# Side-chain swaps in a nanobody directed at a Sedimentibacter MoaD/ThiS family protein

The target is a MoaD/ThiS family protein from Sedimentibacter, or possibly one domain of it.

Target sequence: MITIKLNLTLIYIVGKKVIELDVKCPVSLHELISKVGLTQSEIGMIIKNGRWAPMDCIVEENDVIQLFPHLEGG

Starting nanobody, numbered sequentially along the chain: EVQLVESGGGLVQPGGSLRLSCAASGRLSSNYYMGWFRQAPGKGRELVASISIAAGFTYYPDSVEGRFTISRDNAKRMVYLQMNSLRAEDTAVYYCAAAKYSYDGSYTQYWGQGTQVTVSS

Predicted starting complex, target first:
């Protein structure tokens, strides 16, 4: 079970604040983002298990991923 | 490149307050997130606050929500962590960090050296 938490504008794009996925691990974060209807250009920060992580990180069983959008301008 | 220098750590009694400061030098553009992480002995680093530099959006995990406040002063290139109602479990080395996620998916991360916060009676 992988948990994806969406923040800010990502909630409106995905339509949910939290998604739980039962997928075969290991799996790339890039693949998971595609499955929930997001593109890499929409993501401005990634937290994996309480740490910042790169977009190309590998996700394992029971990982918790928090996604935040790019926030530009004033 | 970006350099980050933390200050403000120290010894404080339970229930007390401390304010951590992070001075950023180098090229820190508006599309960075900055944040504070902490690492207690024998544990991994965990995020305790983050702020988007451009928009000022803040994020806190439940363990510190309502007690810690991150803020920024872009003119001085400073980020602050105000820690109130401190508890023994807040004892850790606190790190200032910055991260940039480019639209093309590339990722850059910078860390400071850390500052010790000890909460003890």
């Amino acid at each position: 079970m992988i948990t994806i938490k969406l923040n800010l504008t990502l909630i409106y794009i995905v339509g949910k604040k939290v998604i739980e996925l039962d997928v075969k691990c290991p799996v790339s974060l890039h693949e998971l983002i595609s499955k929930v209807g997001l593109t890499q250009s929409e993501i401005g920060m990634i937290i994996k298990n309480g740490r910042w992580a790169p977009m190309d990180c590998i996700v394992e069983e029971n990982d918790v991923i928090q996604l935040f959008p790019h926030l530009e301008g004033g | 490149e970006v350099q980050l220098v933390e200050s403000g750590g120290g010894l404080v009694q339970p229930g007390g307050s401390l304010r951590l400061s992070c001075a950023a030098s180098g090229r820190l553009s508006s599309n960075y997130y900055m944040g504070w992480f902490r690492q207690a002995p024998g544990k991994g680093r965990e995020l305790v606050a983050s702020i988007s530099i451009a928009a000022g959006f803040t994020y806190y995990p439940d363990s510190v929500e309502g007690r810690f406040t991150i803020s920024r002063d872009n003119a001085k290139r400073m980020v602050y962590l105000q820690m109130n109602s401190l508890r023994a479990e807040d004892t850790a080395v606190y790190y200032c960090a910055a991260a940039k996620y480019s639209y093309d998916g590339s990722y850059t991360q910078y860390w400071g050296q850390g500052t010790q916060v000890t909460v003890s009676s």

Every structure and effect reported here comes from computational prediction rather than measurement.

## Mutant 1

Given the swap of alanine 54 to glycine in the binder's CDR2, the mutant is expected to bind about as well as the starting design, which remains the template. Both residues only graze target Leu71 through Gly74, so the methyl group appears to contribute little.

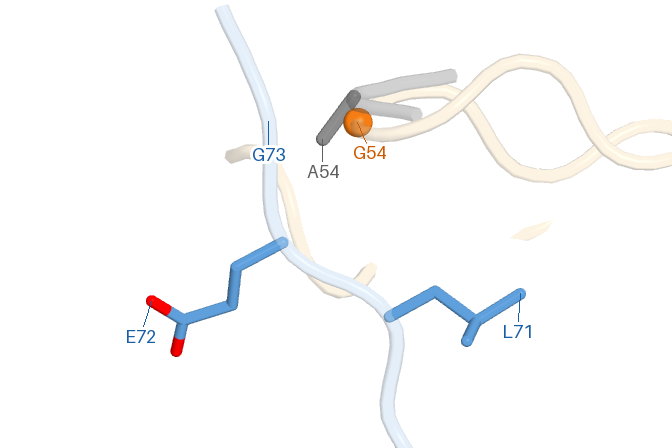
Alanine 54 to glycine beside target Leu71, Glu72 and Gly73, with the old side chain gray, the new one orange and the target blue. Each close-up shows one of several predicted models, with close polar atoms joined by dashes; some don't hold up in repeat predictions, and the text doesn't count them.

## Mutant 2

Changing tyrosine 101 to phenylalanine in CDR3 leaves the nanobody a stronger predicted binder, and this mutant becomes the template. Tyr101 packs against target Gly44, Met45, Ile46 and Ala53 and hydrogen-bonds to the Ile46 and Ala53 backbone, while its own backbone bonds to target His70. Phe101 gives up these bonds and trades Ala53 for target Trp52, which binder Tyr33 now also reaches. Nonpolar packing around Trp52 may be worth more than the lost bonds.

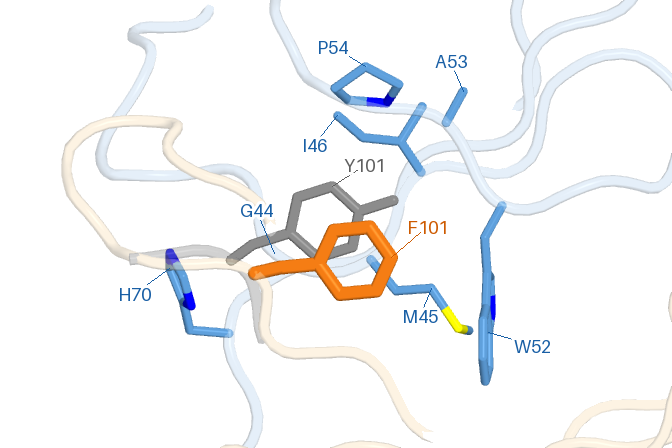
Tyrosine 101 to phenylalanine among target Gly44, Met45, Ile46, Trp52 and Ala53.

## Mutant 3

The alanine 54 to glycine mutant, now built with binder Phe101, is predicted to bind on par with the template, which is retained. Marginal contact with target Leu71, Glu72 and Gly73 shrinks to Gly73 alone, again suggesting a dispensable methyl group.

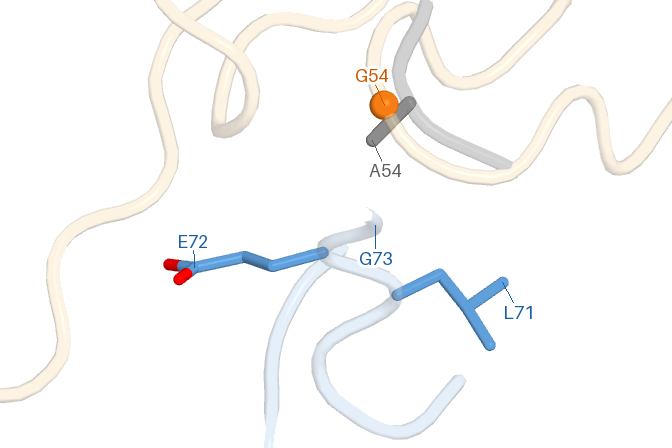
Alanine 54 to glycine near target Leu71, Glu72 and Gly73.

## Mutant 4

In the binder, phenylalanine 101 to leucine is predicted to reduce affinity and is not kept. Leucine holds target Gly44 and Ile46 but exchanges Met45 and Trp52 for Ile43 and Met55. Binder Tyr33 and Leu47 lose target Trp52 as well. A branched hydrophobic group seems unable to support the cluster that forms around the flat ring.

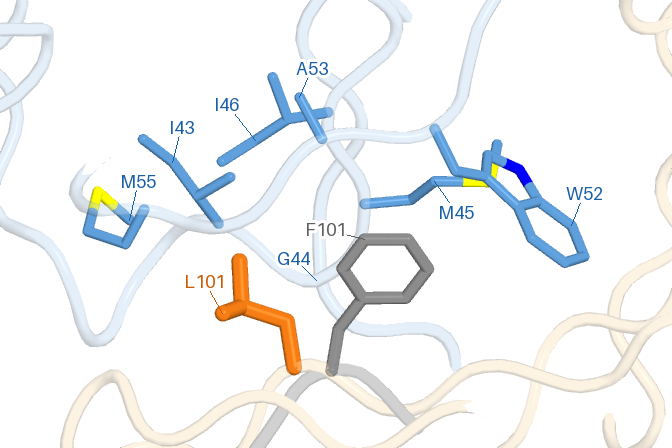
Phenylalanine 101 to leucine with target Ile43, Gly44, Met45, Ile46, Trp52 and Met55.

## Mutant 5

Given three CDR3 swaps, phenylalanine 101 to methionine, tyrosine 107 to isoleucine and glutamine 109 to leucine, the mutant is expected to fall far short of the template in binding, and it is dropped. In the template, all three residues touch target Trp52, Gln109 only lightly. The mutant cannot be placed reliably on the target, so neither its contacts nor any single swap can explain the loss.

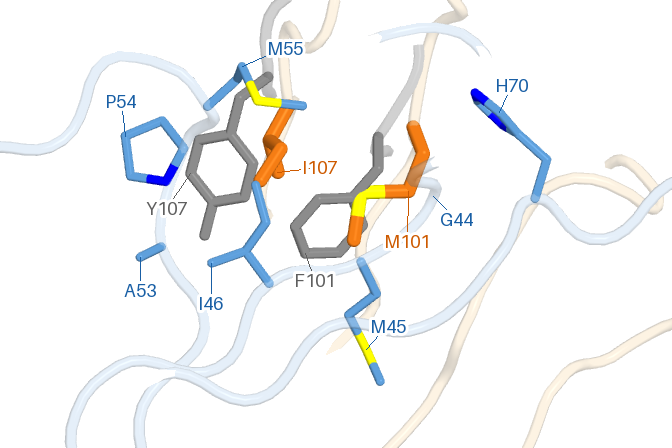
Phenylalanine 101 to methionine and tyrosine 107 to isoleucine near target Gly44, Met45, Ile46 and Pro54.

## Mutant 6

Together, methionine 34 to arginine in CDR1, alanine 55 to serine in CDR2 and phenylalanine 101 to tyrosine leave the nanobody a much weaker predicted binder. The template stands. Binder Met34 and Ala55 have only marginal target contacts, whereas Phe101 is well packed. Position 34 usually faces a nanobody's core, where a charge could be disruptive, but the modelled complex is too uncertain to assign a cause.

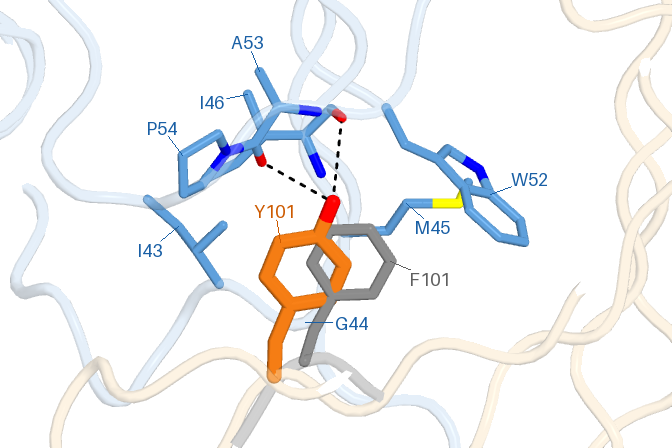
Phenylalanine 101 to tyrosine near target Gly44, Met45, Ile46 and Trp52.

## Mutant 7

The CDR3 tyrosine 107 to methionine mutant is predicted to bind more strongly than the template, and it takes over that role. Methionine retains target Trp52 and Pro54 and adds Ala53. Binder Gln109 now packs against Trp52, and the backbones of binder Tyr103 and Gly105 gain hydrogen bonds to target Gln40 and Met55, respectively. The flexible nonpolar chain may let the whole loop settle closer.

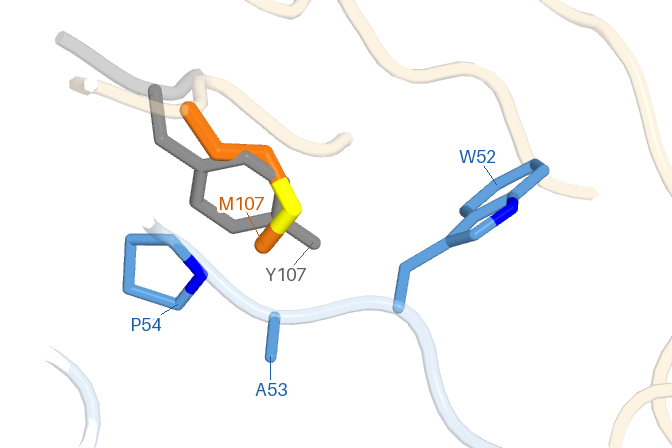
Tyrosine 107 to methionine against target Trp52, Ala53 and Pro54.

## Mutant 8

In the binder's CDR3, aspartate 104 to glutamate is predicted to reduce affinity sharply and is set aside. The backbone of Asp104 hydrogen-bonds to target Gln40, which Glu104 merely brushes. Binder Tyr103 also loses its bond to Gln40 and its packing against target His70, although new contacts form with target Asp56 and Glu72. Since charge is conserved, the longer side chain probably alters the loop's shape.

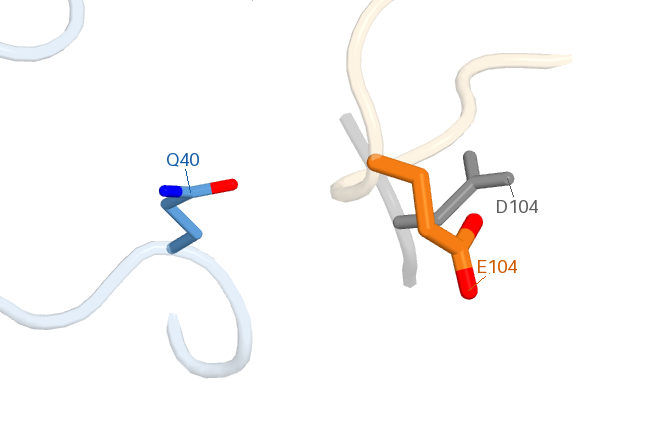
Aspartate 104 to glutamate beside target Gln40.

## Mutant 9

Given phenylalanine 101 to glutamine, the mutant is expected to bind far less well than the template and is discarded. Glutamine makes a backbone hydrogen bond with target Gly44 but packs against that residue alone, releasing Met45, Ile46 and Trp52. Binder Tyr33 and Leu47 also lose target Trp52. A polar amide seems poorly suited to this hydrophobic patch.

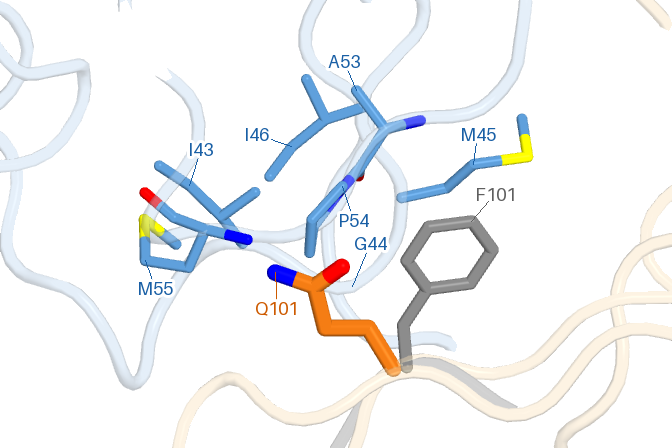
Phenylalanine 101 to glutamine near target Gly44, Met45 and Ile46.

## Mutant 10

Changing glycine 105 to serine in CDR3 leaves the nanobody a much weaker binder in the prediction, so glycine stays. Serine preserves the backbone bond with target Met55 and even packs against it, but binder Asp104 loses its bond to target Gln40. These small changes hardly explain so large a drop; the loop may need glycine's backbone freedom.

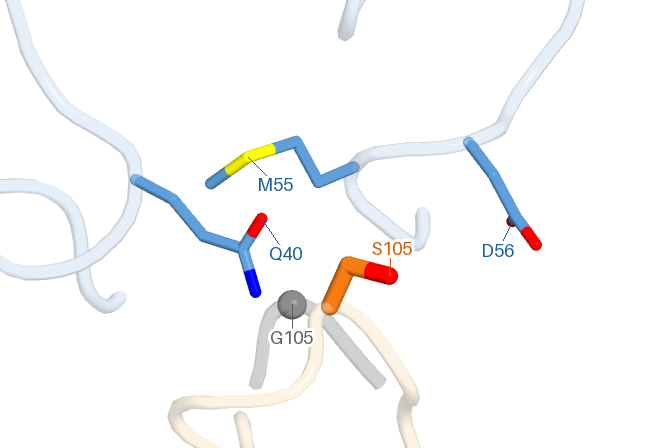
Glycine 105 to serine with target Gln40, Met55 and Asp56.

## Mutant 11

The phenylalanine 101 to tyrosine mutant shows far weaker computed binding than the template and is not adopted. No dependable arrangement of the complex emerges to replace the packing of binder Phe101 against target Gly44, Met45, Ile46 and Trp52. The starting design accommodates Tyr101, so the cost of the hydroxyl appears to depend on context, here a loop carrying Met107.

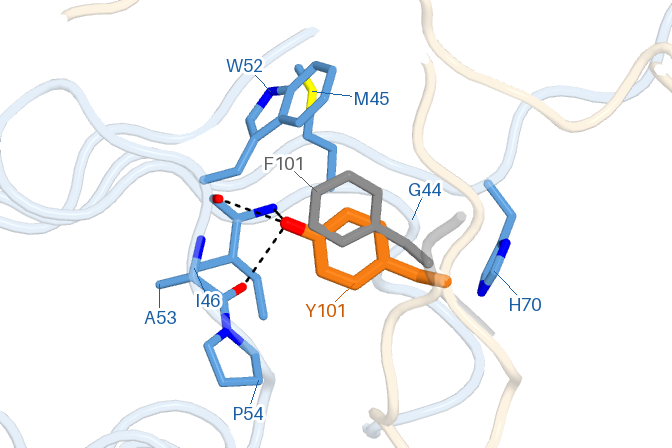
Phenylalanine 101 to tyrosine near target Gly44, Met45, Ile46 and Trp52.

## Mutant 12

In the binder, combining phenylalanine 57 to isoleucine and tyrosine 59 to glutamate in CDR2 with serine 102 to tyrosine in CDR3 is predicted to reduce affinity. None is kept. Ile57 retains target Leu71 but loses Leu8 and Phe68, while Glu59 retains target Phe68 but loses Ile47 and the hydrogen bond to Gln66. Binder position 102 only skims target His70 either way. Reduced aromatic coverage is a plausible cause, although the swaps are not separated.

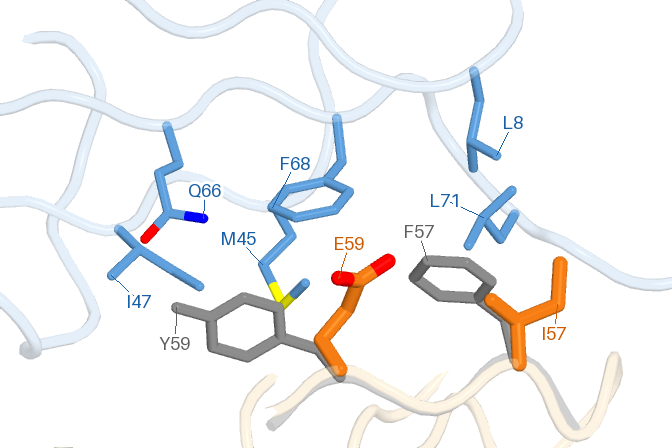
Tyrosine 59 to glutamate and phenylalanine 57 to isoleucine with target Leu8, Ile47, Gln66, Phe68 and Leu71.

## Mutant 13

Given alanine 54 to histidine, tyrosine 103 to glutamine and methionine 107 to phenylalanine, the mutant is expected to bind far less well than the template, which is unchanged. Binder Gln103 keeps target Gln40 and His70 but loses Ser41 and the hydrogen bond to Glu72. Binder His54 has only slight contact with Glu72, where alanine packs. Phe107 covers the same target residues as methionine, yet binder Gly105 loses its bond with target Met55. Any of the three swaps could contribute.

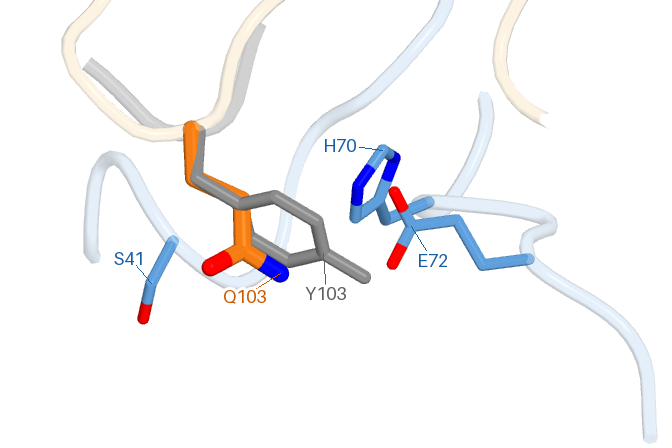
Tyrosine 103 to glutamine beside target Ser41, His70 and Glu72.

## Mutant 14

Changing glycine 35 to phenylalanine in CDR1 leaves the nanobody a far weaker predicted binder, and the swap is rejected. Gly35 lies at the edge of contact with target Trp52. The mutant yields no trustworthy complex, but a bulky ring here could well occupy the space Trp52 needs.

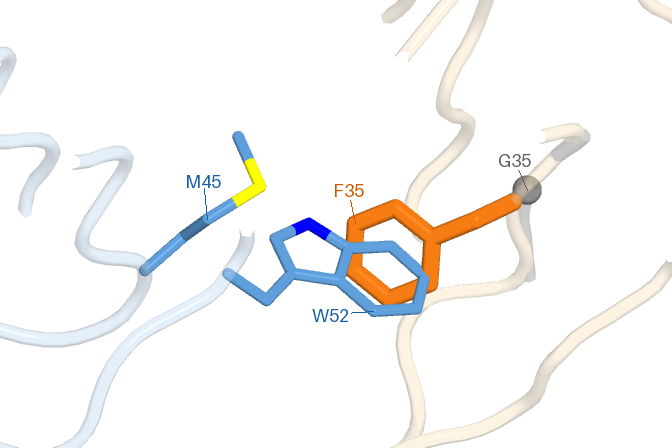
Glycine 35 to phenylalanine, overlaid on the template's pose, with target Met45 and Trp52.

## Mutant 15

The phenylalanine 101 to methionine mutant shows much weaker modelled binding than the template and is not retained. Methionine packs against target Gly44, Ile46, Pro54 and Met55, with backbone bonds to Gly44 and His70, but abandons Met45 and Trp52. As with leucine and glutamine, binder Tyr33 and Leu47 lose target Trp52. Contacts elsewhere apparently cannot make up for that cluster.

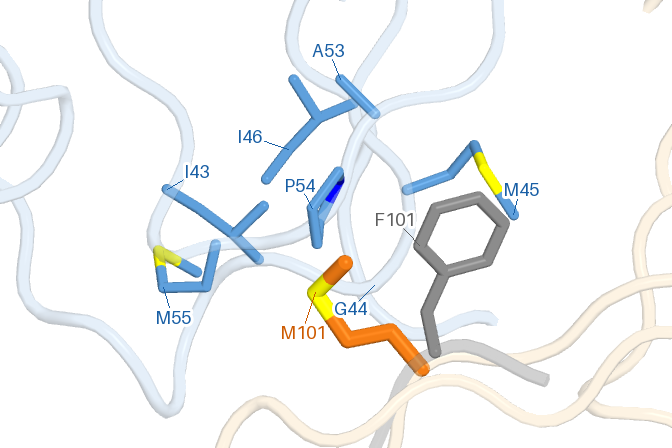
Phenylalanine 101 to methionine among target Gly44, Met45, Ile46, Pro54 and Met55.

## Mutant 16

In the binder, combining tyrosine 103 to asparagine, aspartate 104 to glutamate and glycine 105 to valine is predicted to reduce affinity greatly, and the template is kept. Asn103 loses the hydrogen bonds to target Gln40 and Glu72, leaving only glancing contacts. Glu104 and Val105 have no persistent target partner. This stretch of CDR3 appears to disengage; Glu104 is costly even alone, and the share of the other swaps is unknown.

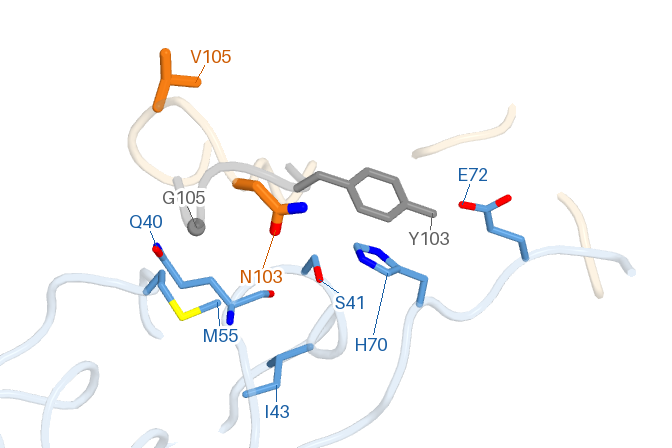
Tyrosine 103 to asparagine and glycine 105 to valine near target Gln40, Ser41, Met55, His70 and Glu72.

## Mutant 17

Given serine 52 to leucine in CDR2, the mutant is expected to roughly equal the template in binding and does not replace it. Both residues pack against target Leu71, but binder Tyr33 now loses Leu71 and binder Ala54 loses target Glu72. The added bulk seems to be tolerated without net benefit.

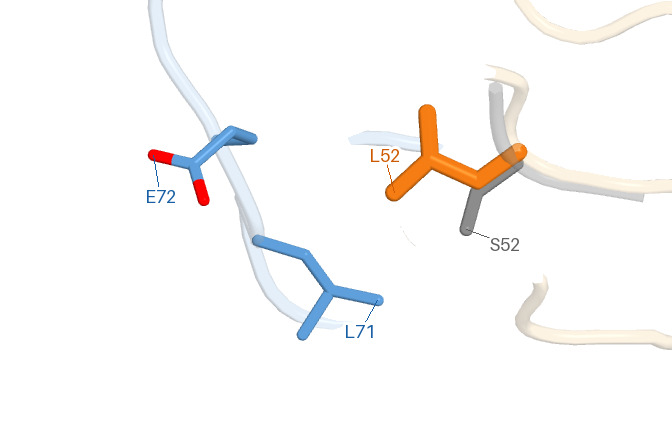
Serine 52 to leucine beside target Leu71 and Glu72.

## Mutant 18

Changing aspartate 104 to tyrosine leaves the nanobody a much weaker binder in the prediction, so aspartate stays. As with glutamate, the backbone bond to target Gln40 gives way to marginal contact, and binder Asn31 picks up target Glu72. Binder Phe57 also loses target Phe68. Both larger residues may disturb a loop geometry that the short aspartate supports.

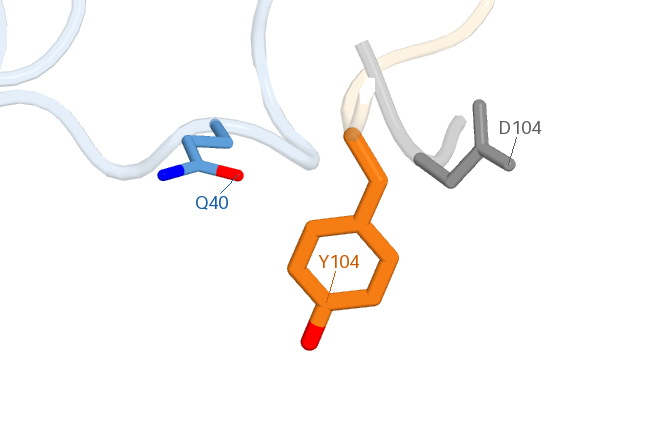
Aspartate 104 to tyrosine beside target Gln40.

## Mutant 19

The CDR2 mutant combining serine 52 to histidine, alanine 54 to glycine and alanine 55 to serine is predicted to bind more strongly than the template, and all three swaps are kept. His52 still packs against target Leu71, hydrogen-bonds to its backbone and reaches Glu72. Binder Gly54 gives up Glu72, and Ser55 only grazes the target's tail. Binder Tyr33 loses target Leu71, and binder Tyr103 loses its bond to target Gln40. Histidine's polar ring is a plausible source of the gain, but no mutant isolates it.

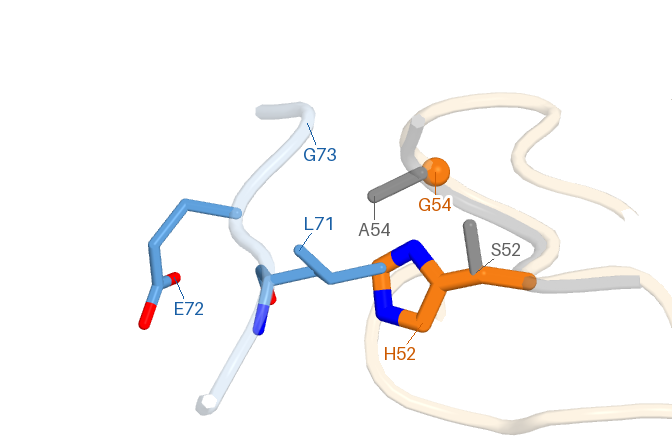
Serine 52 to histidine and alanine 54 to glycine with target Leu71, Glu72 and Gly73.

## Final design and the target's preferences

Mutant 19 is the best design overall, carrying His52, Gly54, Ser55, Phe101 and Met107. Its interface is modelled with confidence, and its predicted binding far exceeds that of the starting design.

Final sequence: EVQLVESGGGLVQPGGSLRLSCAASGRLSSNYYMGWFRQAPGKGRELVASIHIGSGFTYYPDSVEGRFTISRDNAKRMVYLQMNSLRAEDTAVYYCAAAKFSYDGSMTQYWGQGTQVTVSS

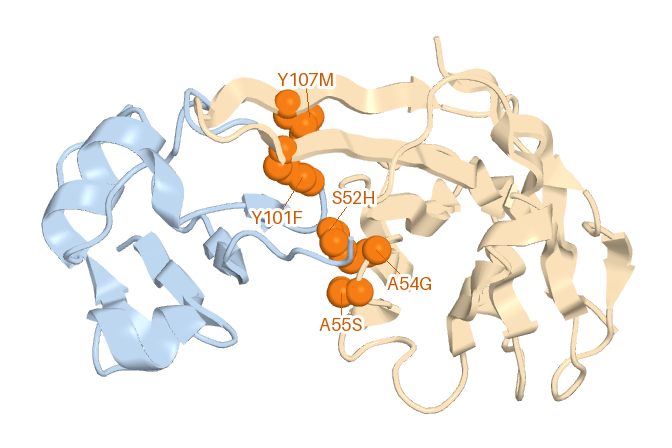
The final complex, with the target pale blue, the binder pale orange and the side chains that differ from the start as orange spheres.

The predictions favor a binder that encloses target Trp52, here with Tyr33, Phe37, Leu47, Ala97, Ala99, Phe101, Met107 and Gln109. Binder position 101 does best with phenylalanine, which also covers target Gly44 through Ile46, and position 107 does better with flexible methionine than with tyrosine. Binder aromatics at 57 and 59 cover the patch around target Phe68, while binder Tyr103 and His52 combine ring packing with hydrogen bonds to the target's tail, although the evidence for these four comes from combined swaps. Binder Asp104 and Gly105 are favored for holding the CDR3 backbone against target Gln40 and Met55.

The predictions argue against a hydroxyl or a nonaromatic side chain at binder position 101, a bulky ring at 35, and larger residues at 104 or 105.